Designing a nanobody against a HicA toxin

A glutamate sits on a loop beside an isoleucine, offering a charge next to a nonpolar surface. Together with nearby loops and helices, it forms the site on the target, a bacterial addiction module toxin of the HicA family.

Target sequence: MIPPKRLIRALKKAGFVIIRQKGSHVAMKNIENGLTTSVPQHPGNLKKGLFKAILKQANITEDELRKLL

Starting nanobody: QVQLQQSGGGLVQAGGSLRLSCAASGRTSEILSMGWFRQAPGKEREFVGGIDRIRGRTTYADSVRGRFTISRDDAKATVYLQMNSLKPEDTAVYYCATSEIMAVSTSPSRYSIWGQGTQVTVSS

Co-folded model of the target and the binder:
Amino acid sequence: MIPPKRLIRALKKAGFVIIRQKGSHVAMKNIENGLTTSVPQHPGNLKKGLFKAILKQANITEDELRKLL
Amino acid sequence: QVQLQQSGGGLVQAGGSLRLSCAASGRTSEILSMGWFRQAPGKEREFVGGIDRIRGRTTYADSVRGRFTISRDDAKATVYLQMNSLKPEDTAVYYCATSEIMAVSTSPSRYSIWGQGTQVTVSS
Repeated sequence: MIPPKRLIRALKKAGFVIIRQKGSHVAMKNIENGLTTSVPQHPGNLKKGLFKAILKQANITEDELRKLL
Repeated sequence: QVQLQQSGGGLVQAGGSLRLSCAASGRTSEILSMGWFRQAPGKEREFVGGIDRIRGRTTYADSVRGRFTISRDDAKATVYLQMNSLKPEDTAVYYCATSEIMAVSTSPSRYSIWGQGTQVTVSS
């Protein structure tokens, strides 16, 4: 789908901030609603299923994400 | 950069209505949310309401909920604050502000660009 760095940048535009990084994972929390999600920073694009799970945890639709890219 | 031009204020009797406008120019594509704030003499700026650009979701302070409505015209890059059932307590300088973050915040520090302010005076 997209690289992890690009997803993290879009999540920041949605109001998420990085609260912790453990190894290859970046934990993020939304400053408005407190929702959390975790983004793995492996080389290459995120797999479709994981990408959708991250967005579901963040309460962001794919269409909304596209507008933040 | 982004510039904000406000209009629509003035003097109105209690129970009346006013509509404030906040027109953005410049690099408006980077605006992801807008907020309305107000400041009465000797007080801190307080959140009135806001709107995010992506979802179109509006949020209002309890003191204005049901009386004030935020709308937008994306073609004109303009956000409106319709103020109905005005009370003397609504007297203040009203400011619009923008953010590059989608989340609407009640904190003035989350907003980077501010309009010049518009006086609203509600007589009893």

All structures here, and all verdicts on whether binding rises, falls or holds, are computed rather than measured. Numbering is sequential along each chain, and residues belong to the nanobody unless marked as the target's. Each step modifies the reference, the best design so far.

Of the binding loops CDR1 to CDR3, two engage initially. CDR2 meets target Asn59, Glu64 and Lys67, while CDR3 meets target Lys13, Ala14, Ile31 and Glu32.

1. Q: Gly56 in CDR2 has no lasting target contact. What does Gly56 to Glu do? A: It comes out ahead in the prediction and becomes the reference. Glu56 makes no steady contact either, but Met102 gains target Leu68, and Ser105 and Arg110 gain target Glu32, so the benefit may be indirect.

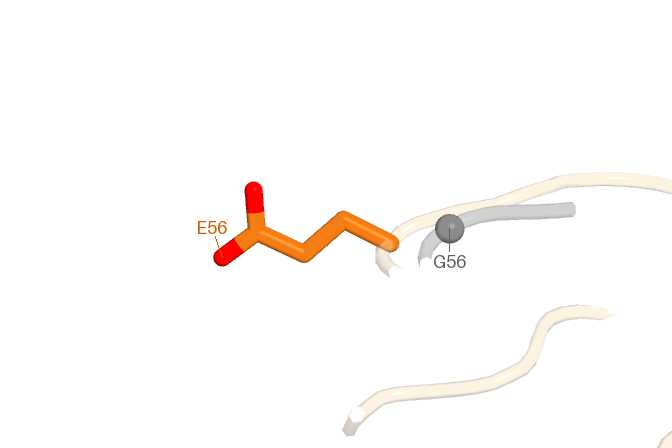
Gly56 to Glu, old in gray and new in orange, with no target residue (otherwise blue) near enough to draw. Here and below, any dashes link polar atoms that lie close in one sampled model; the text follows the consensus of the predictions, so the two can differ.

2. Q: Arg55 in CDR2 forms a salt bridge with target Glu64 and hydrogen-bonds to the target's Asn59 backbone. In CDR3, Ser105 bonds to target Glu32, while Arg110 pairs with that glutamate and touches target Ile31. How do Arg55 to Asn, Ser105 to Arg and Arg110 to Gln fare? A: They are strongly disfavored by the calculation. No reliable pose emerges, perhaps because both salt bridges are removed.

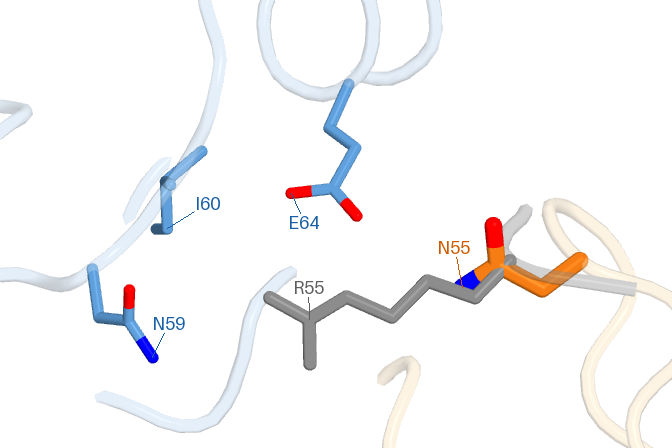
Arg55 to Asn, with target Asn59, Ile60 and Glu64.

3. Q: Ile101 in CDR3 only grazes target Lys12 through Gly15; Glu30 (CDR1) and Ser99 (CDR3) lack steady contacts. What follows from Glu30 to Asp, Ser99 to Lys and Ile101 to Thr? A: The predicted effect is positive, and all three are kept. Thr101 settles against target Lys13 and Gly15, and the Ile54 backbone bonds to target Lys67. Threonine may fit better, though its share is not isolated.

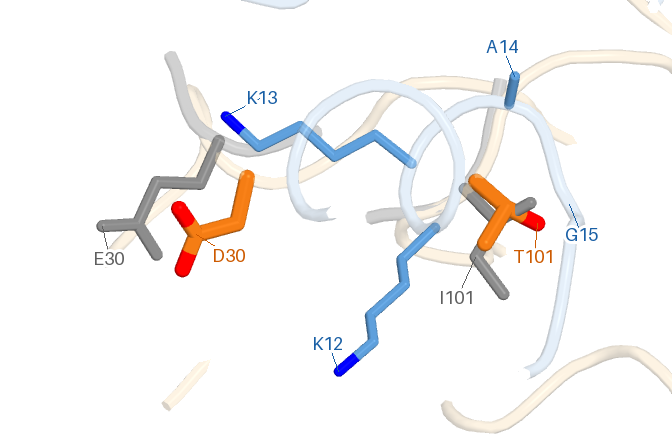
Ile101 to Thr and Glu30 to Asp, with target Lys12 through Gly15.

4. Q: Arg55 still holds target Asn59 and Glu64, and Ser105 target Glu32. What about Arg55 to Leu with Ser105 to Gln? A: The pair is far inferior by the score. The nanobody cannot be placed confidently, possibly because leucine offers the target's glutamate neither charge nor a hydrogen bond.

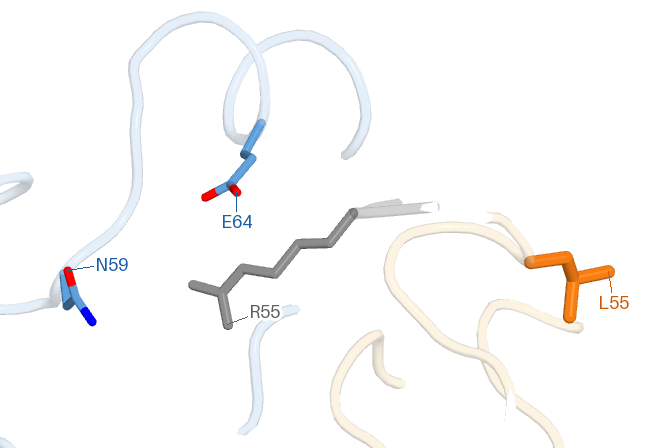
Arg55 to Leu, laid onto the earlier design's pose, with target Asn59 and Glu64.

5. Q: Thr101 rests on target Lys13 and Gly15, Ser105 and Arg110 hold target Glu32, and Arg110 also bonds to the target's Ile31 backbone. What comes of Thr101 to Ala, Ser105 to Asn and Arg110 to Ile? A: They are predicted to be harmful. Asn105 keeps the hydrogen bond, but Ala101 and Ile110 hardly reach the target, suggesting a cost in packing and charge pairing.

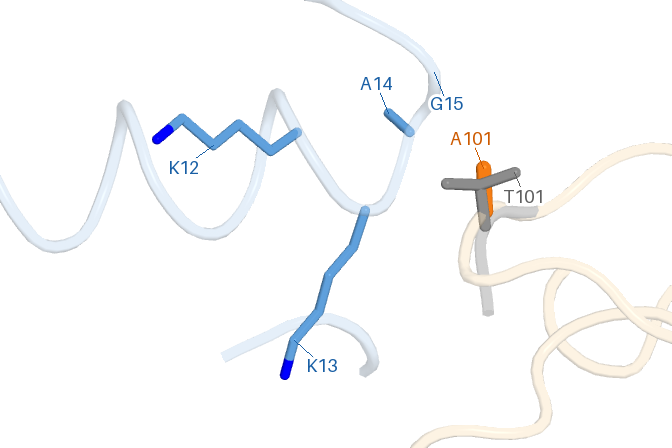
Thr101 to Ala, with target Lys12 through Gly15.

6. Q: Leu32 in CDR1 touches target Lys13, and Arg110 engages target Ile31 and Glu32. How do Leu32 to Lys and Arg110 to Phe compare? A: They come out behind in the prediction. Lys32 meets target Leu68, and target Glu32 trades Ser105 for Lys99 and Thr101. Phe110 preserves the packing without arginine's polar bonds, which may explain the decline.

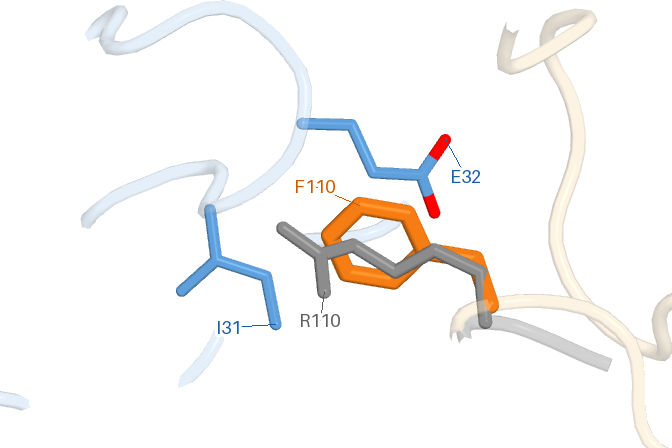
Arg110 to Phe, with target Ile31 and Glu32.

7. Q: With Thr101 against target Lys13 and Gly15, and Arg110 against target Ile31 and Glu32, what do Thr101 to Phe and Arg110 to Gly bring? A: The predicted effect is strongly negative, with no dependable pose. The ring may crowd the target's backbone, while glycine gives up every side-chain contact.

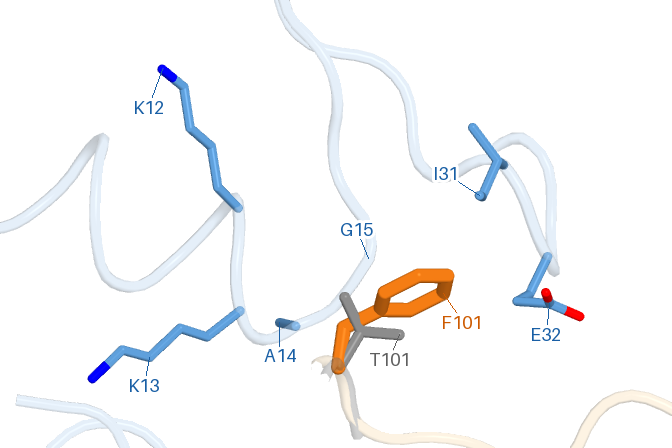
Thr101 to Phe, with target Lys12 through Gly15, Ile31 and Glu32.

8. Q: Ser33 (CDR1) and Ala103 (CDR3) have no stable contacts here, while Arg55 holds target Asn59 and Glu64. What happens with Ser33 to Ala, Arg55 to Gln and Ala103 to Arg? A: The set is favored by the calculation and becomes the reference. Gln55 hydrogen-bonds to target Glu64, and Arg103 to the target's backbone at Ala14 and Asn59, plausibly taking over part of Arg55's role. Lys99 pairs with target Glu32 as Ser105 lets go, Met102 shifts from target Leu68 to Glu64, and Arg110 loses its packing against target Ile31.

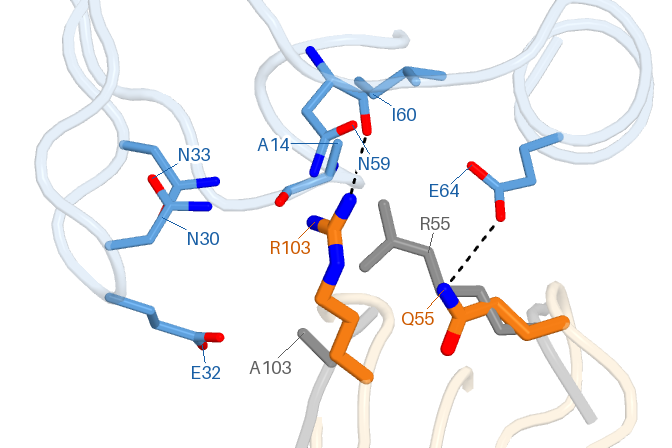
Ala103 to Arg and Arg55 to Gln, with target Ala14, Glu32, Asn59 and Glu64.

9. Q: Ile54 lies against target Glu64, Lys67 and Leu68, and Gln55 bonds to that glutamate. Met102 touches target Ala14 and Glu64 and bonds to target Lys13, backbone to backbone. What of Ile54 to Val, Gln55 to Arg and Met102 to Leu? A: They fall far behind in the prediction and yield no trustworthy pose. Even conservative hydrophobic replacements may spoil the fit against the helices.

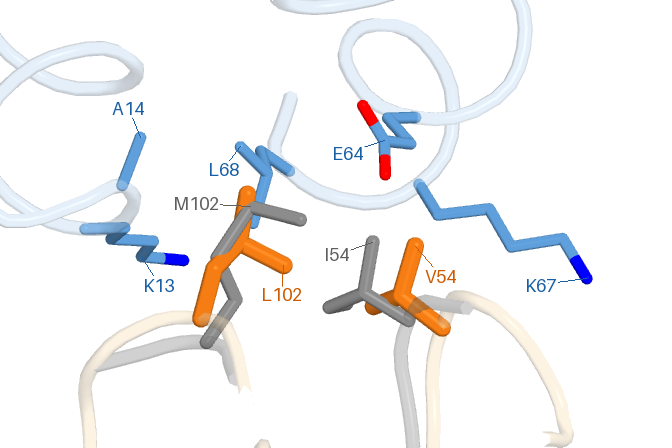
Met102 to Leu and Ile54 to Val, with target Lys13, Ala14, Glu64, Lys67 and Leu68.

10. Q: Neither Asp52 (CDR2) nor Ser109 (CDR3) consistently touches the target. What do Asp52 to Ser and Ser109 to Glu do? A: They are predicted to be helpful and are carried forward. Neither gains a contact; Met102 regains target Leu68, and Ile54 loses its bond to target Lys67. The contacts do not clearly explain the gain.

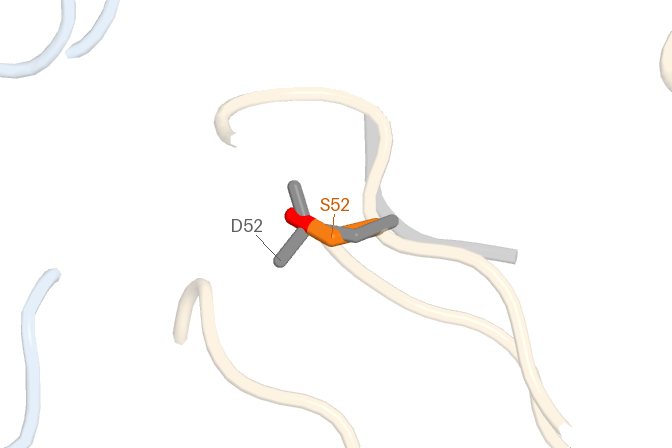
Asp52 to Ser, with no target residue close enough to draw.

11. Q: Ile54 covers target Glu64, Lys67 and Leu68, while Thr101 touches target Lys13 and Gly15 and now bonds to target Glu32. How do Ile54 to Val and Thr101 to Asn fare? A: The calculation heavily disfavors them. Both keep their packing partners and Arg103 reaches target Glu32, but Asn101 lacks threonine's bond, and Gln55 and Met102 release target Glu64. Those losses probably matter.

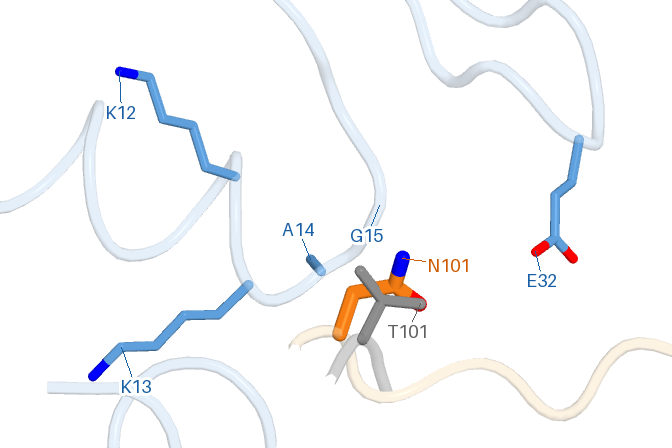
Thr101 to Asn, with target Lys12 through Gly15 and Glu32.

12. Q: Met34 in CDR1 has no steady contact, Thr101 meets target Lys13, Gly15 and Glu32, and Arg103 bridges target Ala14 and Asn59. What about Met34 to Val, Thr101 to Ile and Arg103 to Gln? A: The variant is much inferior by the score. Ile101 merely brushes the target, and Gln103 keeps target Ala14 and touches Glu32 but misses Asn59. Gln55 and Met102 again release target Glu64, suggesting a wider loosening.

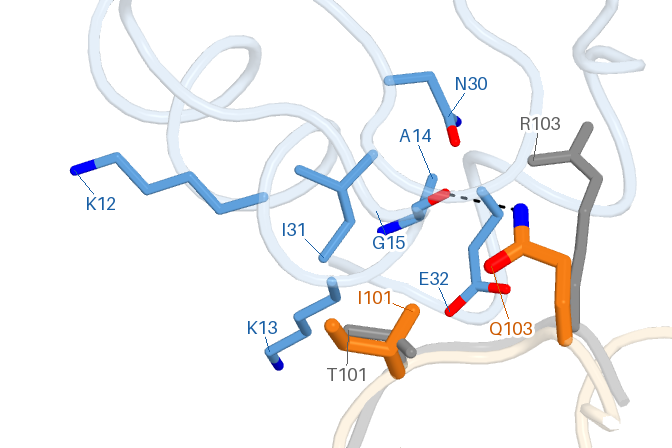
Arg103 to Gln and Thr101 to Ile, with target Lys12 through Gly15 and Asn30 through Glu32.

13. Q: Thr101 has those same partners, and Met102 spans target Lys13, Ala14, Glu64 and Leu68. What results from Thr101 to Ile and Met102 to Gln? A: They are predicted to be very harmful, leaving the pose uncertain. A polar amide may suit target Ala14 and Leu68 poorly.

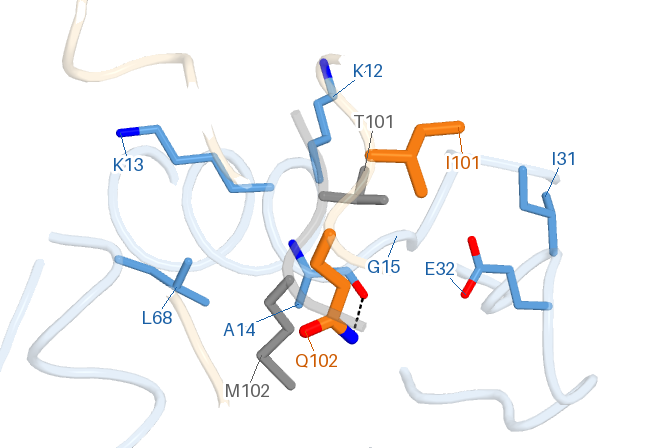
Met102 to Gln and Thr101 to Ile, with target Lys13, Ala14, Glu32 and Leu68.

14. Q: Leu32 touches target Lys13, while the target's backbone accepts bonds from Arg103 at Ala14 and Asn59 and from Arg110 at Ile31. What follows Leu32 to His, Arg103 to Ile and Arg110 to Asn? A: The predicted effect is sharply negative. No convincing pose appears, perhaps because isoleucine's side chain cannot donate hydrogen bonds and asparagine lacks arginine's reach.

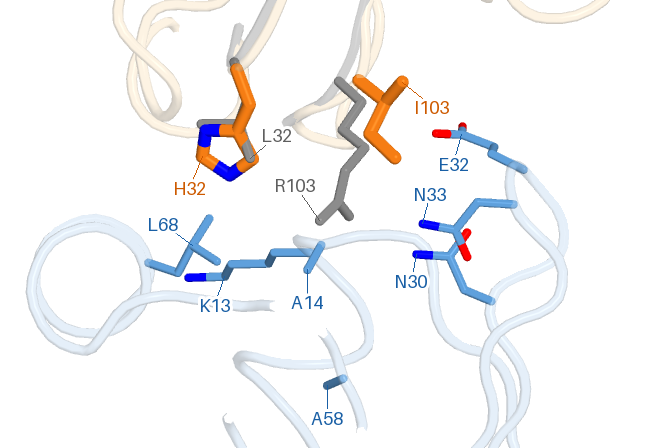
Arg103 to Ile and Leu32 to His, with target Lys13, Ala14, Glu32 and Leu68.

15. Q: Ile54 rests on target Glu64, Lys67 and Leu68, Glu56 now pairs with that lysine, and Thr101 meets target Lys13, Gly15 and Glu32. How do Ile54 to Trp, Glu56 to Tyr and Thr101 to Gln compare? A: They land far behind in the prediction, without a reliable placement. Added bulk and the lost salt bridge are plausible causes.

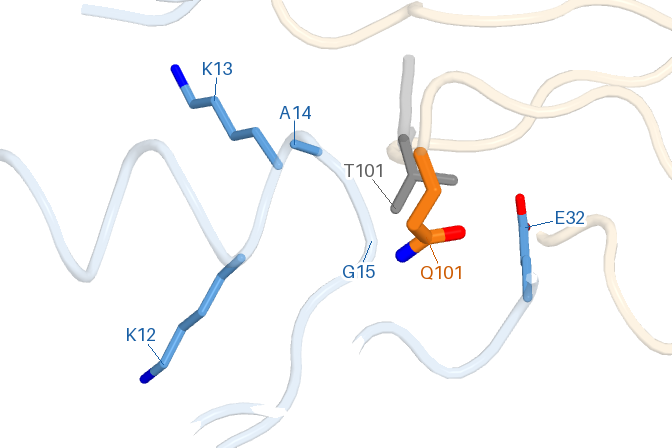
Thr101 to Gln, with target Lys12 through Gly15 and Glu32.

16. Q: Gln55 bonds to target Glu64, Thr101 to target Glu32, and Arg103 to target Ala14 and Asn59. What do Gln55 to Arg, Thr101 to Ile and Arg103 to Glu give? A: They are strongly disfavored by the calculation. Arg55 recovers target Asn59 and its salt bridge, and Met102 moves from target Glu64 to Ile60. However, Ile101 retains only target Gly15, and Glu103 sits against target Glu32, where like charges probably repel.

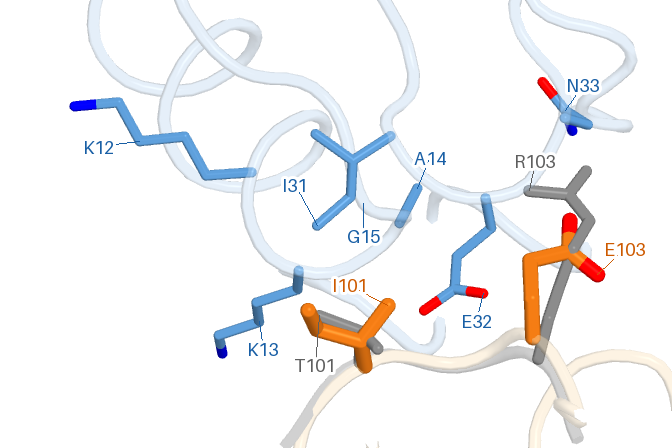
Thr101 to Ile and Arg103 to Glu, with target Lys12 through Gly15 and Ile31 through Asn33.

The best design is the reference from step 10, combining the replacements of steps 1, 3, 8 and 10. It comes out far ahead of the start in the prediction, with moderate confidence in its modelled interface.

Final sequence: QVQLQQSGGGLVQAGGSLRLSCAASGRTSDILAMGWFRQAPGKEREFVGGISRIQERTTYADSVRGRFTISRDDAKATVYLQMNSLKPEDTAVYYCATKETMRVSTSPERYSIWGQGTQVTVSS

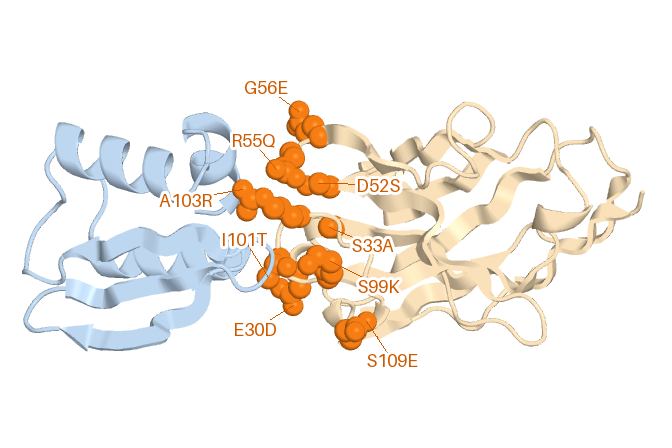
The final complex, target pale blue and nanobody pale orange, with side chains that differ from the start as orange spheres.

For this target, the predictions favor a small polar Thr101 against target Lys13 and Gly15, a flexible hydrophobic Met102 across target Ala14 and Leu68, and long hydrogen-bond donors, Arg103 and Arg110, reaching the target's backbone. Ile54 and Leu32 supply nonpolar packing. Charged target residues find complementary partners: Lys99 for target Glu32, Gln55 for target Glu64 and Glu56 for target Lys67.

The predictions disfavor designs that replace Thr101 or Met102, resize Ile54, remove the arginine at 103 or 110, or put an acid against target Glu32. Because these replacements come in groups, each position's own contribution remains an inference.